# Shaping a nanobody against a Hyphomicrobiales histidine kinase

Target, a histidine kinase from Hyphomicrobiales (possibly one domain of it): MHETHGHVKATEGSAAFGTPRMPTRPMTWSMTAKAKPHKPSEFESVLLAIAGHDLRQPLQVIQNVHDILCRGLRTASELRLLQYGQSAVERLRDQLDELLAALRLCESGKRVKLTSVRVEPLLQQATYANKVAALTKGVSVRTVPTCATIESDALLLGTVLRNLVSNAIKYTLPGGRVLVGCRHTDQRIRIDVYDTGIGITGDQIPRMFEAFTRFDPARCDGLGIGLFIVRQAIGILGHRIDVASTPCRGSRFSILANQAERSE

Starting nanobody, numbered sequentially rather than by an antibody scheme: EVQLVESGGGLVQPGGSLRLSCAASDYTFSDYVVGWYRQAPGKGREFVAAIHPSGGTAYADSVKGRFTISRDNSKNTVYLQMNSLRAEDTAVYYCAAMNPRDPYKVYWGQGTQVTVSS

Co-folded model of the target and the binder:
Amino acid sequence: MHETHGHVKATEGSAAFGTPRMPTRPMTWSMTAKAKPHKPSEFESVLLAIAGHDLRQPLQVIQNVHDILCRGLRTASELRLLQYGQSAVERLRDQLDELLAALRLCESGKRVKLTSVRVEPLLQQATYANKVAALTKGVSVRTVPTCATIESDALLLGTVLRNLVSNAIKYTLPGGRVLVGCRHTDQRIRIDVYDTGIGITGDQIPRMFEAFTRFDPARCDGLGIGLFIVRQAIGILGHRIDVASTPCRGSRFSILANQAERSE
Amino acid sequence: EVQLVESGGGLVQPGGSLRLSCAASDYTFSDYVVGWYRQAPGKGREFVAAIHPSGGTAYADSVKGRFTISRDNSKNTVYLQMNSLRAEDTAVYYCAAMNPRDPYKVYWGQGTQVTVSS
């Protein structure tokens, strides 16, 4: 609900799931656990891991130098320039970490033993990990409390959720909203990440996941690595991901997993 | 760097019409998602309408059927046609643009005043 008068705020829970009816049918797309993309050779994987380590060290040096320079006597103009540089370095570090995480997922090939995982801590952790980005962009992020448990892996699912929330914030204009919650459906739990962002056209949805598989940097720089990580992790977990989106109205990314017996 | 300039605001009677324009300095503007936002006195900025490079559009419920967003890529301009204006539409209207290839940068215009009063 948006205000019909000038000040009523929806309560946390109800406003959070008030997805508007879309005037056109949202484009939907689903991906279940399928054969993984081509794995790099062991040599290529080792080379990339070494390159990743070697790139982290100079990034850390640049970050330390920026920190020192910010502590000195600076004009407001100089501080703004330093802050722009720091933001660029942080983005590069984050992209490198995502690339290295993607590489480790491609190398793994291991089967993950699913255990009973509480959903609530994972939602809170994914939201917290993205709190600074959300505040900086002026995007509100809320989680809906849940007692749900699912058969999953906490580490991999946490990675999926962090990347989905990060994308939701990235593609939502200032003043927009992101909602994270879950629903019960027939012995399954659907974890949703909703945003009021720019949305995705129906023909782009499959290409976004395929671009990760093709490693196309021209198309992947804004979305590619995070959704590649999501695809790989969902494949390992055996979960399903659904996407519903309408251009200019926003997107919903949903993970479907089997409900588990409540763990201790 | 993209500069956005809104124009077309003004004073209009209830039931009247205005057309707002958002002109851009960047010739790649056709690749941008462009939105209109408005801020009434004492209120937060709210979404009004948006248009995607694919042509997809979205509207706030409060303006559906009255407002139409469109774009003319040959003029690097996005329009908001506002019909059947009401007193509650009084606000400063802002144009915002984002290139999906660089979503960290959102560009804002300086705003144009729309006043609906008898």
């Amino acid at each position: 609900m948006h205000e019909t008068h000038g000040h009523v705020k929806a309560t946390e829970g109800s406003a959070a799931f008030g997805t508007p009816r879309m005037p056109t049918r949202p484009m939907t797309w689903s991906m279940t656990a399928k054969a993984k993309p081509h794995k790099p050779s062991e040599f290529e994987s080792v080379l990339l891991a070494i390159a990743g380590h070697d790139l982290r060290q100079p990034l850390q040096v640049i970050q330390n130098v920026h920190d020192i320079l910010c502590r000195g006597l600076r004009t407001a103009s100089e501080l703004r320039l330093l802050q722009y540089g720091q933001s660029a370095v942080e983005r590069l570090r984050d992209q490198l970490d995502e690339l290295l995480a993607a590489l480790r997922l491609c190398e793994s090939g291991k089967r993950v033993k699913l255990t009973s995982v509480r959903v609530e801590p994972l939602l809170q952790q994914a939201t917290y990990a993205n709190k600074v980005a959300a505040l900086t962009k002026g995007v509100s992020v809320r989680t809906v409390p849940t007692c749900a448990t699912i058969e999953s892996d906490a580490l991999l699912l946490g990675t999926v959720l962090r990347n989905l929330v990060s994308n939701a914030i990235k593609y939502t204009l200032p003043g927009g909203r992101v909602l994270v919650g879950c629903r019960h459906t027939d012995q399954r739990i659907r974890i949703d990440v909703y945003d009021t962002g720019i949305g995705i056209t129906g023909d782009q949805i499959p290409r976004m996941f395929e671009a990760f598989t093709r490693f196309d940097p021209a198309r992947c720089d804004g979305l590619g690595i995070g959704l590649f990580i999501v695809r790989q992790a969902i494949g390992i977990l055996g979960h399903r991901i659904d996407v519903a989106s309408t251009p200019c109205r926003g997107s919903r990314f949903s993970i479907l997993a089997n409900q588990a017996e409540r763990s201790e | 760097e993209v500069q956005l300039v809104e124009s077309g605001g003004g004073l209009v009677q209830p039931g009247g019409s205005l057309r707002l324009s958002c002109a851009a300095s960047d010739y790649t503007f056709s690749d941008y998602v462009v939105g209109w936002y408005r801020q009434a006195p004492g209120k937060g900025r709210e979404f009004v309408a948006a248009i995607h490079p694919s042509g997809g559009t979205a509207y706030a419920d409060s303006v559906k059927g009255r407002f139409t967003i469109s774009r003319d890529n040959s003029k690097n301009t996005v329009y908001l046609q506002m019909n059947s204006l009401r007193a509650e539409d009084t606000a400063v209207y802002y144009c915002a643009a984002m290139n999906p290839r660089d979503p960290y940068k959102v560009y804002w215009g300086q705003g144009t005043q729309v006043t609906v009063s008898s």

All structures and binding outcomes described here were computed, not measured.

## 1. Ala50Leu and Pro103Leu

With Ala50Leu in CDR2 and Pro103Leu in CDR3, the nanobody was predicted to bind worse. Its Ala50 had only grazed target Cys248, whereas Pro103 had rested against target Lys170 and Tyr171 and made a backbone hydrogen bond to Lys137. The variant could not be placed reliably, so crowding by either leucine was only a possible explanation. The starting sequence remained the working design.

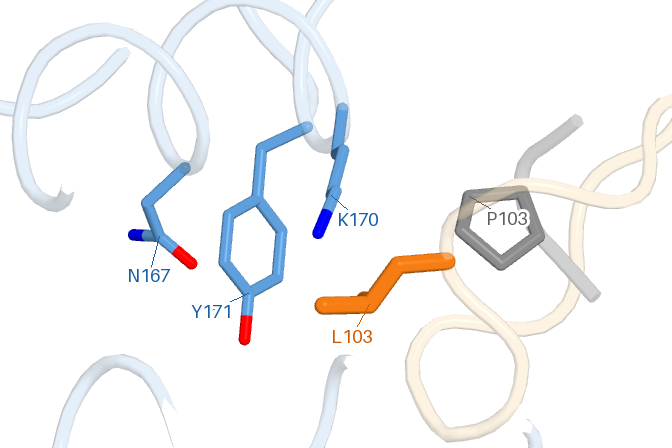
Pro103Leu beside target Asn167, Lys170 and Tyr171, with the old side chain in gray, the new one in orange and target residues in blue. Here and below, any dashes link polar atoms that lie close in one sampled model; only those that persist from model to model count as bonds in the text.

## 2. Pro100Tyr and Tyr104Gly

The CDR3 replacements Pro100Tyr and Tyr104Gly made the modelled interaction stronger. In a shifted pose, Tyr100 kept proline's contact with target Ile198 and also reached Gln204, forming a hydrogen bond. Tyrosine suits such mixed surfaces because it pairs a nonpolar ring with a hydroxyl. Gly104 gave up the old ring's contact with target Arg91 and most of that with Lys170. Either replacement could have supplied the gain, and both were carried forward.

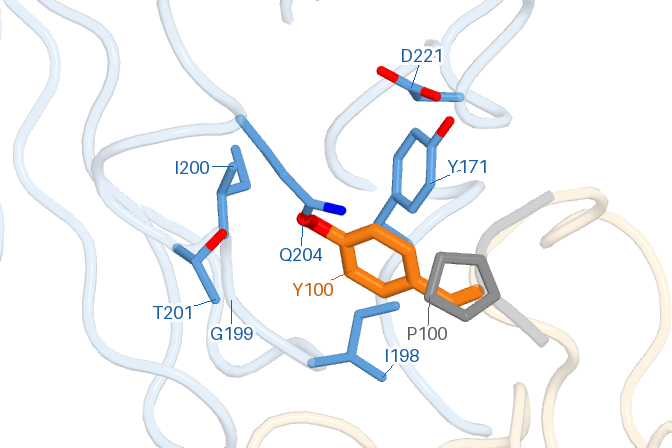
Pro100Tyr among target residues including Tyr171, Ile198 and Gln204.

## 3. Ser54Gly

Ser54Gly, alone in CDR2, sent computed binding sharply down and was discarded. Serine had made only marginal contact with target Pro247, and the variant gave no dependable complex, so the contacts did not explain the loss. Glycine's backbone freedom may have unsettled the loop.

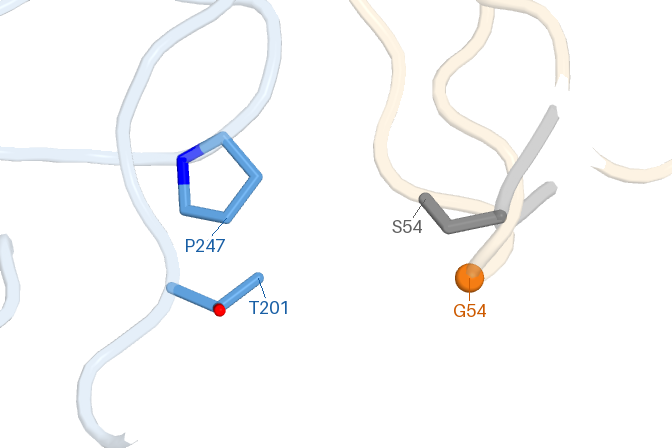
Ser54Gly with target Thr201 and Pro247.

## 4. Ala50Thr and Tyr100Arg

Combining Ala50Thr in CDR2 with Tyr100Arg in CDR3 was expected to hurt, and neither was kept. Threonine added a branched, polar group where alanine had just reached target Cys248. Arginine put a flexible, charged chain in place of the ring that had met target Ile198 and Gln204. A charge might sit poorly beside isoleucine, but the binding geometry was uncertain and the two effects could not be separated.

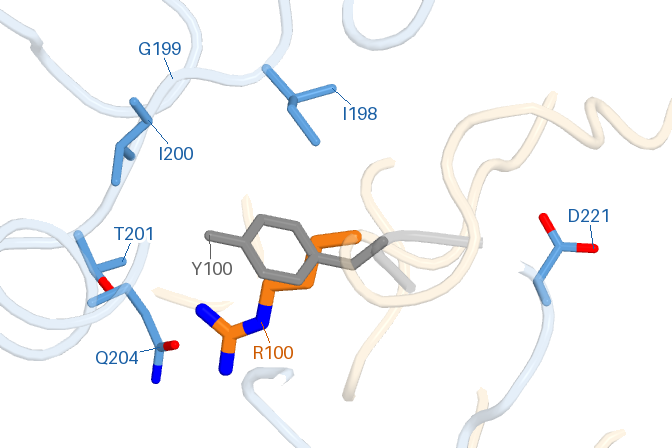
Tyr100Arg near target residues including Ile198, Gln204 and Asp221.

## 5. Tyr100Phe

A design carrying only Tyr100Phe was predicted to bind more weakly. Phenylalanine retained the ring but lacked the hydroxyl that had allowed a hydrogen bond to target Gln204. No trustworthy pose emerged, yet the isolated change suggested that a ring here was better accommodated with a polar tip. The working design kept Tyr100.

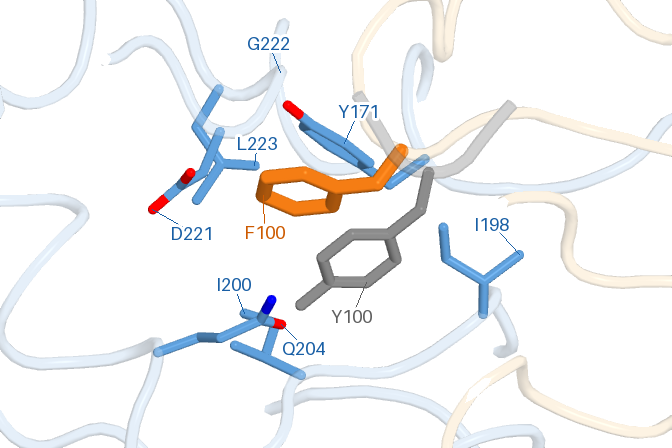
Tyr100Phe laid onto the earlier design's pose, near target Tyr171, Ile198 and Gln204.

## 6. Gly56Ala and Pro103Gly

Computed binding went up with Gly56Ala in CDR2 and Pro103Gly in CDR3. Gly56 had skimmed target Cys248, while alanine, with its added methyl, settled against Pro247. Gly103 retained little of proline's contact with target Lys170 and Tyr171. As the pose shifted, however, binder Met98 reached target Thr172 and the backbone of binder Gly104 hydrogen-bonded to target Lys137. Better nonpolar contact, a more pliable CDR3, or both may have been responsible. Both replacements entered the working design.

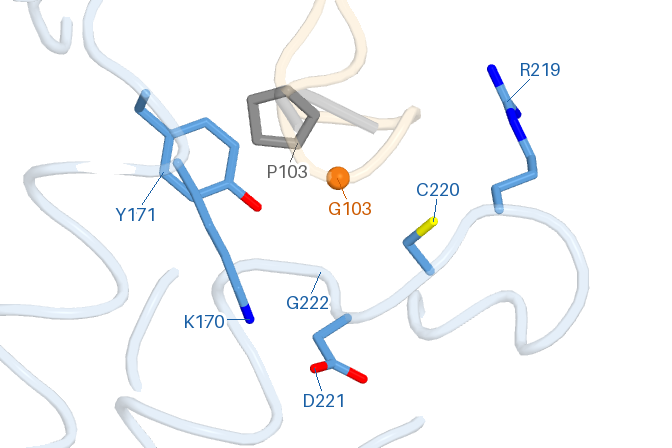
Pro103Gly with target residues including Lys170, Tyr171 and Arg219.

## 7. Tyr32His and Tyr100Phe

Tyr32His in CDR1, together with Tyr100Phe, weakened the modelled interaction. His32 lost tyrosine's faint contact with target Arg219. Phe100 still lay against target Tyr171 and Ile198 and added Leu223. Elsewhere, binder Met98 left target Thr172, and binder Arg101 was no longer close to the like charge of target Arg219. The extra nonpolar contact and eased repulsion apparently did not offset the losses, and the pair was dropped.

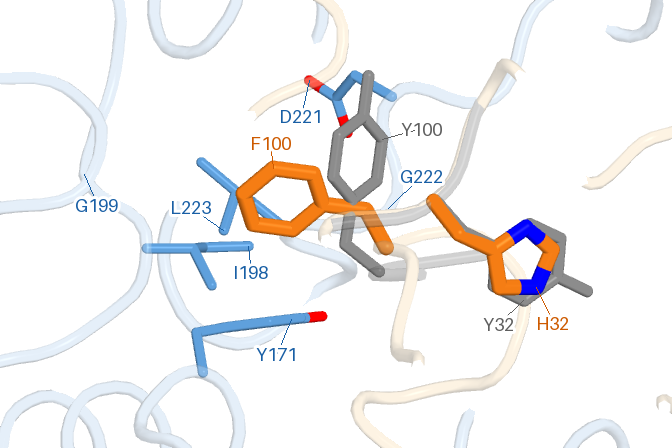
Tyr100Phe and Tyr32His, with the old binder laid onto the new pose and target residues including Tyr171, Ile198 and Leu223.

## 8. Ser54Pro and Gly104Ser

The design with Ser54Pro in CDR2 and Gly104Ser in CDR3 was predicted to bind far worse and was set aside. Ser54 had lain at the fringe of target Thr201 and Pro247, and the Gly104 backbone had bonded to target Lys137. The new arrangement was too uncertain to read. Proline restricts the backbone, and serine disfavors some turns open to glycine, so either loop could have been distorted.

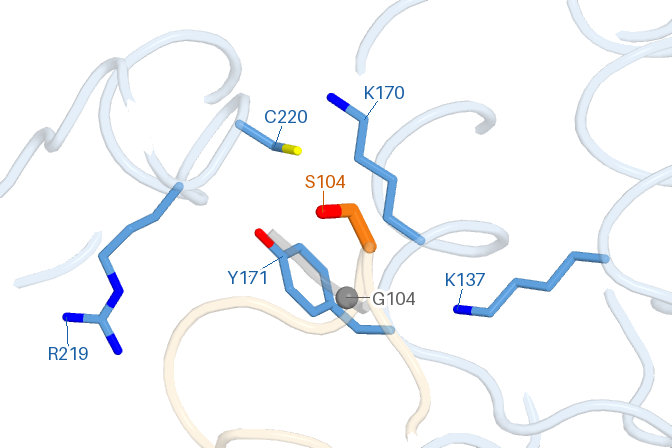
Gly104Ser laid onto the earlier design's pose, near target Lys137, Lys170 and Tyr171.

## 9. Thr57Leu and Val106Asp

Thr57Leu in CDR2 and Val106Asp in CDR3 made the modelled interaction much weaker. Leu57 lost threonine's slight contact with target Cys248. Val106 had fitted against target Leu173 and Pro174, but aspartate only brushed them and Lys137. The shifted pose brought binder His52 onto target Cys248, while the binder lost the Met98 contact with Thr172 and the Gly104 bond to Lys137. Placing a carboxylate against a nonpolar patch was a plausible cause, though it was not tested alone. Neither replacement was retained.

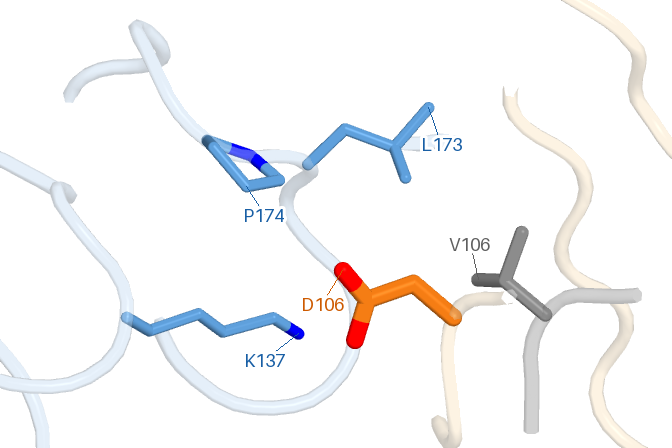
Val106Asp beside target Lys137, Leu173 and Pro174.

## 10. Met98Phe and Gly103Ile

Computed binding fell steeply with Met98Phe and Gly103Ile, both in CDR3, so the working design stood. Methionine's flexible chain had spanned target Tyr171, Thr172, Leu173 and Ile198, while Gly103 had sat lightly by target Lys170 and Tyr171. A rigid ring or a branched chain may have been too bulky here, but there was no reliable complex to confirm it.

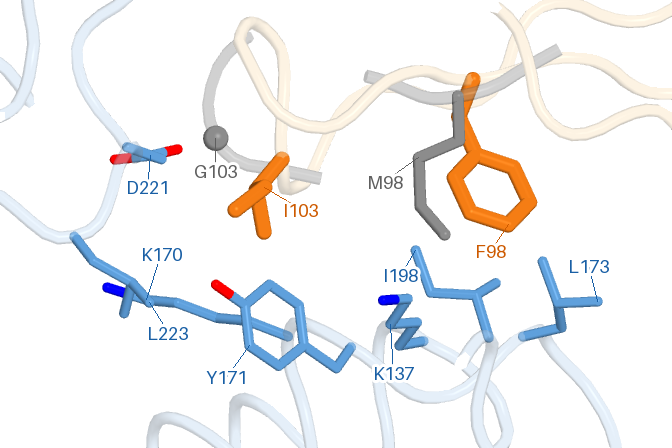
Met98Phe and Gly103Ile among target residues including Lys170, Tyr171, Leu173 and Ile198.

## 11. Met98Lys and Tyr100Leu

The CDR3 pair Met98Lys and Tyr100Leu was expected to hurt greatly and was not adopted. Lysine brought a charge to the position facing target Leu173 and Ile198, and leucine removed the ring that had met target Tyr171 and Ile198. Burying a charge is usually costly, although the prediction settled on no clear pose and neither replacement could be singled out.

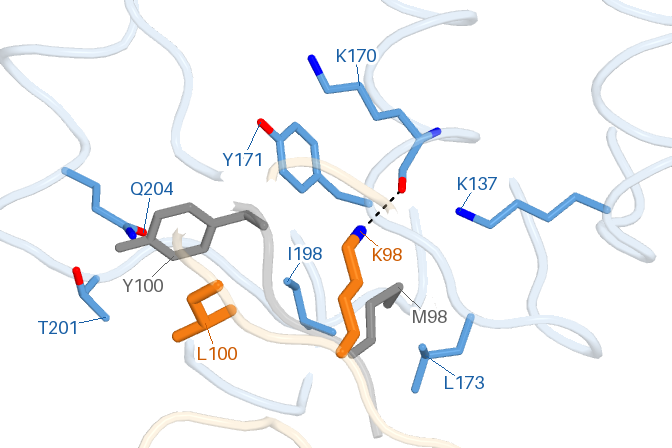
Met98Lys and Tyr100Leu with target residues including Tyr171, Leu173 and Ile198.

## 12. Asp102Ser

With the single CDR3 replacement Asp102Ser, the nanobody was predicted to bind more tightly. Aspartate had formed a salt bridge with target Arg219, whereas serine merely grazed Lys170 and Tyr171. Its neighbors gained as the pose shifted: Arg101 made a backbone hydrogen bond to target Tyr171 and leaned on Phe215, and Gly104 bonded backbone to backbone with target Lys170.

These gains seem to have outweighed both the salt bridge and the lost contacts of binder Tyr37, Met98 and Tyr100 with target Leu173, Thr172 and Tyr171, respectively. Ser102 joined the working design.

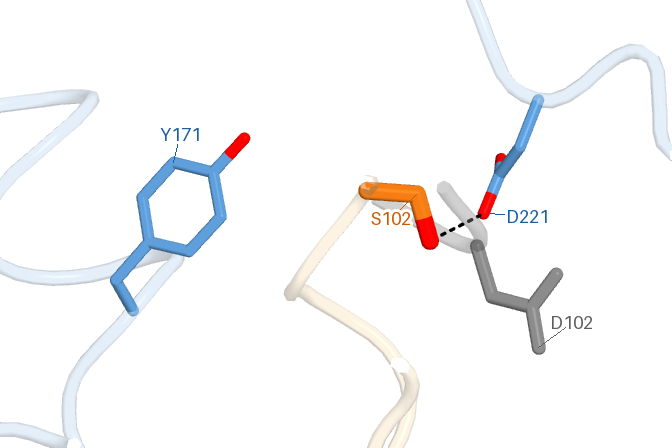
Asp102Ser near target Tyr171 and Asp221, with the old binder laid onto the new pose.

## 13. Ala56Ser and Gly104Asp

Ala56Ser in CDR2 and Gly104Asp in CDR3 lowered computed binding and were left behind. Ser56 still met target Pro247. Asp104 preserved the backbone bonds to target Lys137 and Lys170 and added packing against the latter, but binder Arg101 lost target Phe215. The local contacts explained little, and the cost may have come from that indirect loss or from stripping water off more polar side chains.

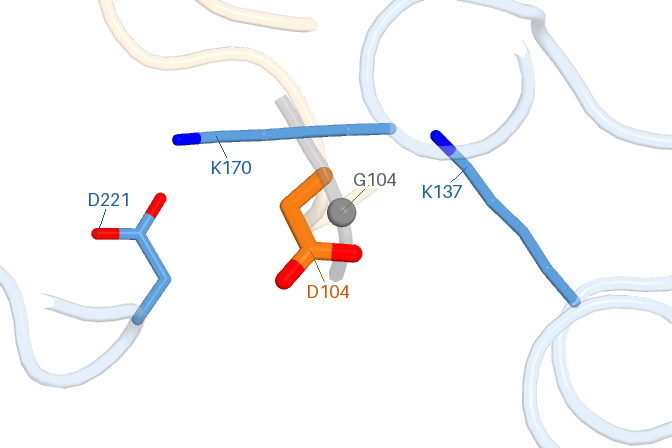
Gly104Asp with target Lys137, Lys170 and Asp221.

## 14. Tyr32His and Val33Ile

The adjacent CDR1 replacements Tyr32His and Val33Ile gave a design predicted to bind much more weakly. By now Tyr32 lay against target Arg219 and hydrogen-bonded to it, whereas histidine held no lasting contact. Ile33 kept target Ile198 and added Leu173, but the pose moved, separating binder Met98 from Ile198 and binder Arg101 from target Phe215. The shorter histidine may have fallen out of reach, or isoleucine may have displaced Met98. Both were rejected.

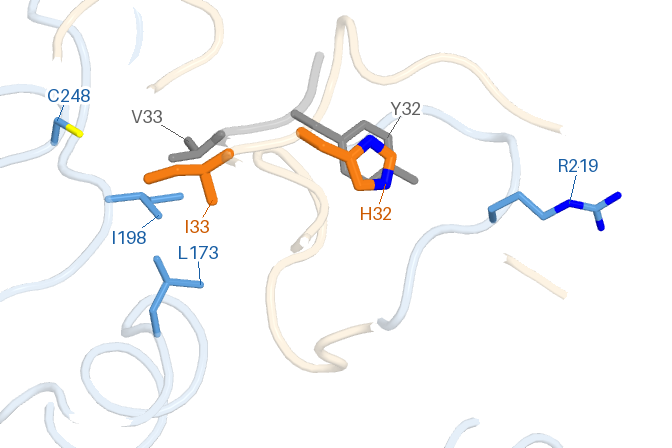
Val33Ile and Tyr32His with target Leu173, Ile198, Arg219 and Cys248.

## 15. Ala58Lys and Asn99Ser

Ala58Lys in CDR2 and Asn99Ser in CDR3 were together expected to help, and both were kept. Lysine maintained alanine's contact with target Cys248. Position 99 exchanged a glancing contact with target Arg219 for similarly light ones with Tyr171 and Ile198.

In the shifted pose, binder Tyr37, Met98 and Tyr100 gained target Val8, Thr172 and Tyr171, respectively. The backbone bonds from binder Arg101 to target Tyr171 and from Gly104 to target Lys170 disappeared. The benefit probably lay in this wider repacking, which could not be assigned to either replacement.

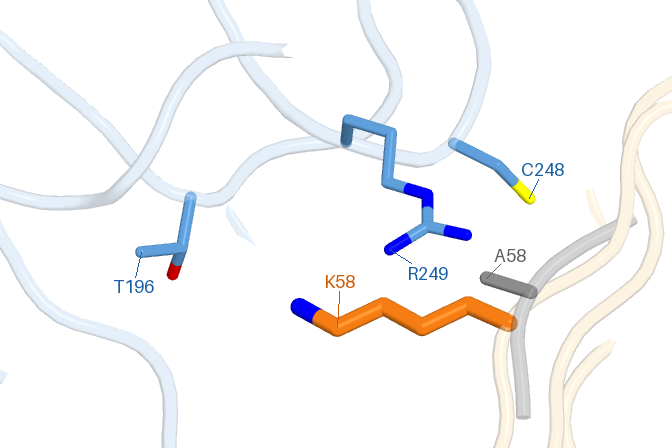
Ala58Lys beside target Thr196, Cys248 and Arg249.

## 16. Thr57Ala and Tyr100Val

Thr57Ala in CDR2 with Tyr100Val in CDR3 left computed binding essentially unchanged. Position 57 stayed at the margin of target Cys248. Tyr100 had covered target Tyr171, Ile198, Gly199 and Ile200 and bonded to the Gly199 backbone, while valine kept only Ile198. The pose shifted, costing binder Met98 and Trp108 their contacts with target Thr172 and His5. However, the backbone bonds of binder Arg101 and Gly104 to target Tyr171 and Lys170 returned, perhaps in compensation. The working design was left as it was.

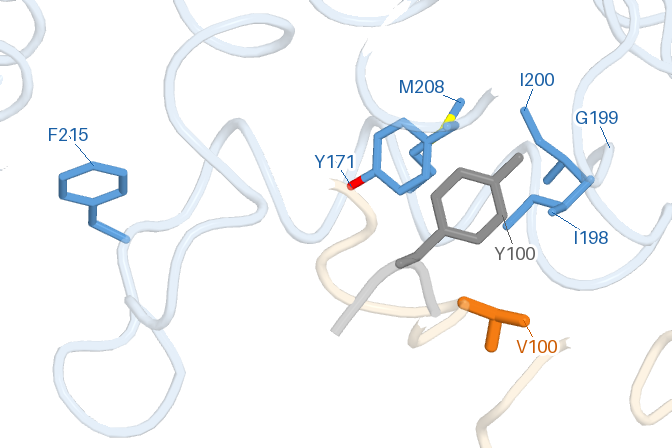
Tyr100Val among target residues including Tyr171, Ile198, Gly199 and Ile200.

## The resulting nanobody

Design 15 was the best overall, carrying Gly56Ala, Ala58Lys, Asn99Ser, Pro100Tyr, Asp102Ser, Pro103Gly and Tyr104Gly. It was predicted to bind far better than the start, with moderate confidence in its modelled interface.

Final sequence: EVQLVESGGGLVQPGGSLRLSCAASDYTFSDYVVGWYRQAPGKGREFVAAIHPSGATKYADSVKGRFTISRDNSKNTVYLQMNSLRAEDTAVYYCAAMSYRSGGKVYWGQGTQVTVSS

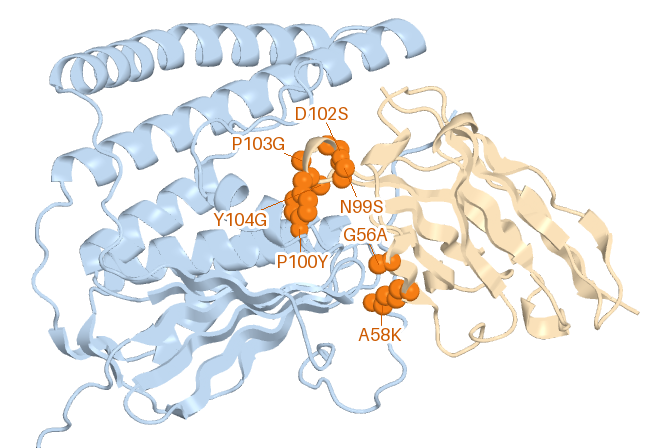
The whole final complex, with the target in pale blue, the binder in pale orange and side chains that differ from the start as orange spheres.

## What this target wants from a binder

The predictions favored largely nonpolar cover for the target surface around Tyr171, Leu173, Pro174 and Ile198. The binder supplied this with flexible Met98, compact Val33 and Val106, and Tyr100. Tyrosine was preferred to phenylalanine at 100, but it was not indispensable, since valine matched it when paired with Thr57Ala.

Nearby in CDR3, the models favored small, uncharged residues: serine at 99 and 102 and glycine at 103 and 104. Only Ser102 was shown to contribute on its own. This loop let binder Arg101 reach target Phe215 and the Gly104 backbone bond to target Lys137. In CDR2, His52, a small Ala56 and Lys58 covered target Pro247 and Cys248. The framework aromatics Tyr37 and Trp108 met target Val8 and Pro174, with hydrogen bonds to the Pro174 backbone and His5, respectively.

The predictions argued most directly against glycine at binder position 54 and phenylalanine at 100. With less certainty, because the replacements came in pairs, they disfavored a charge or ring at 98, arginine or leucine at 100, bulk at 103, serine or aspartate at 104, and aspartate at 106. The same caution applied to His32, Ile33, Pro54, Ser56, Leu57 and larger side chains at 50.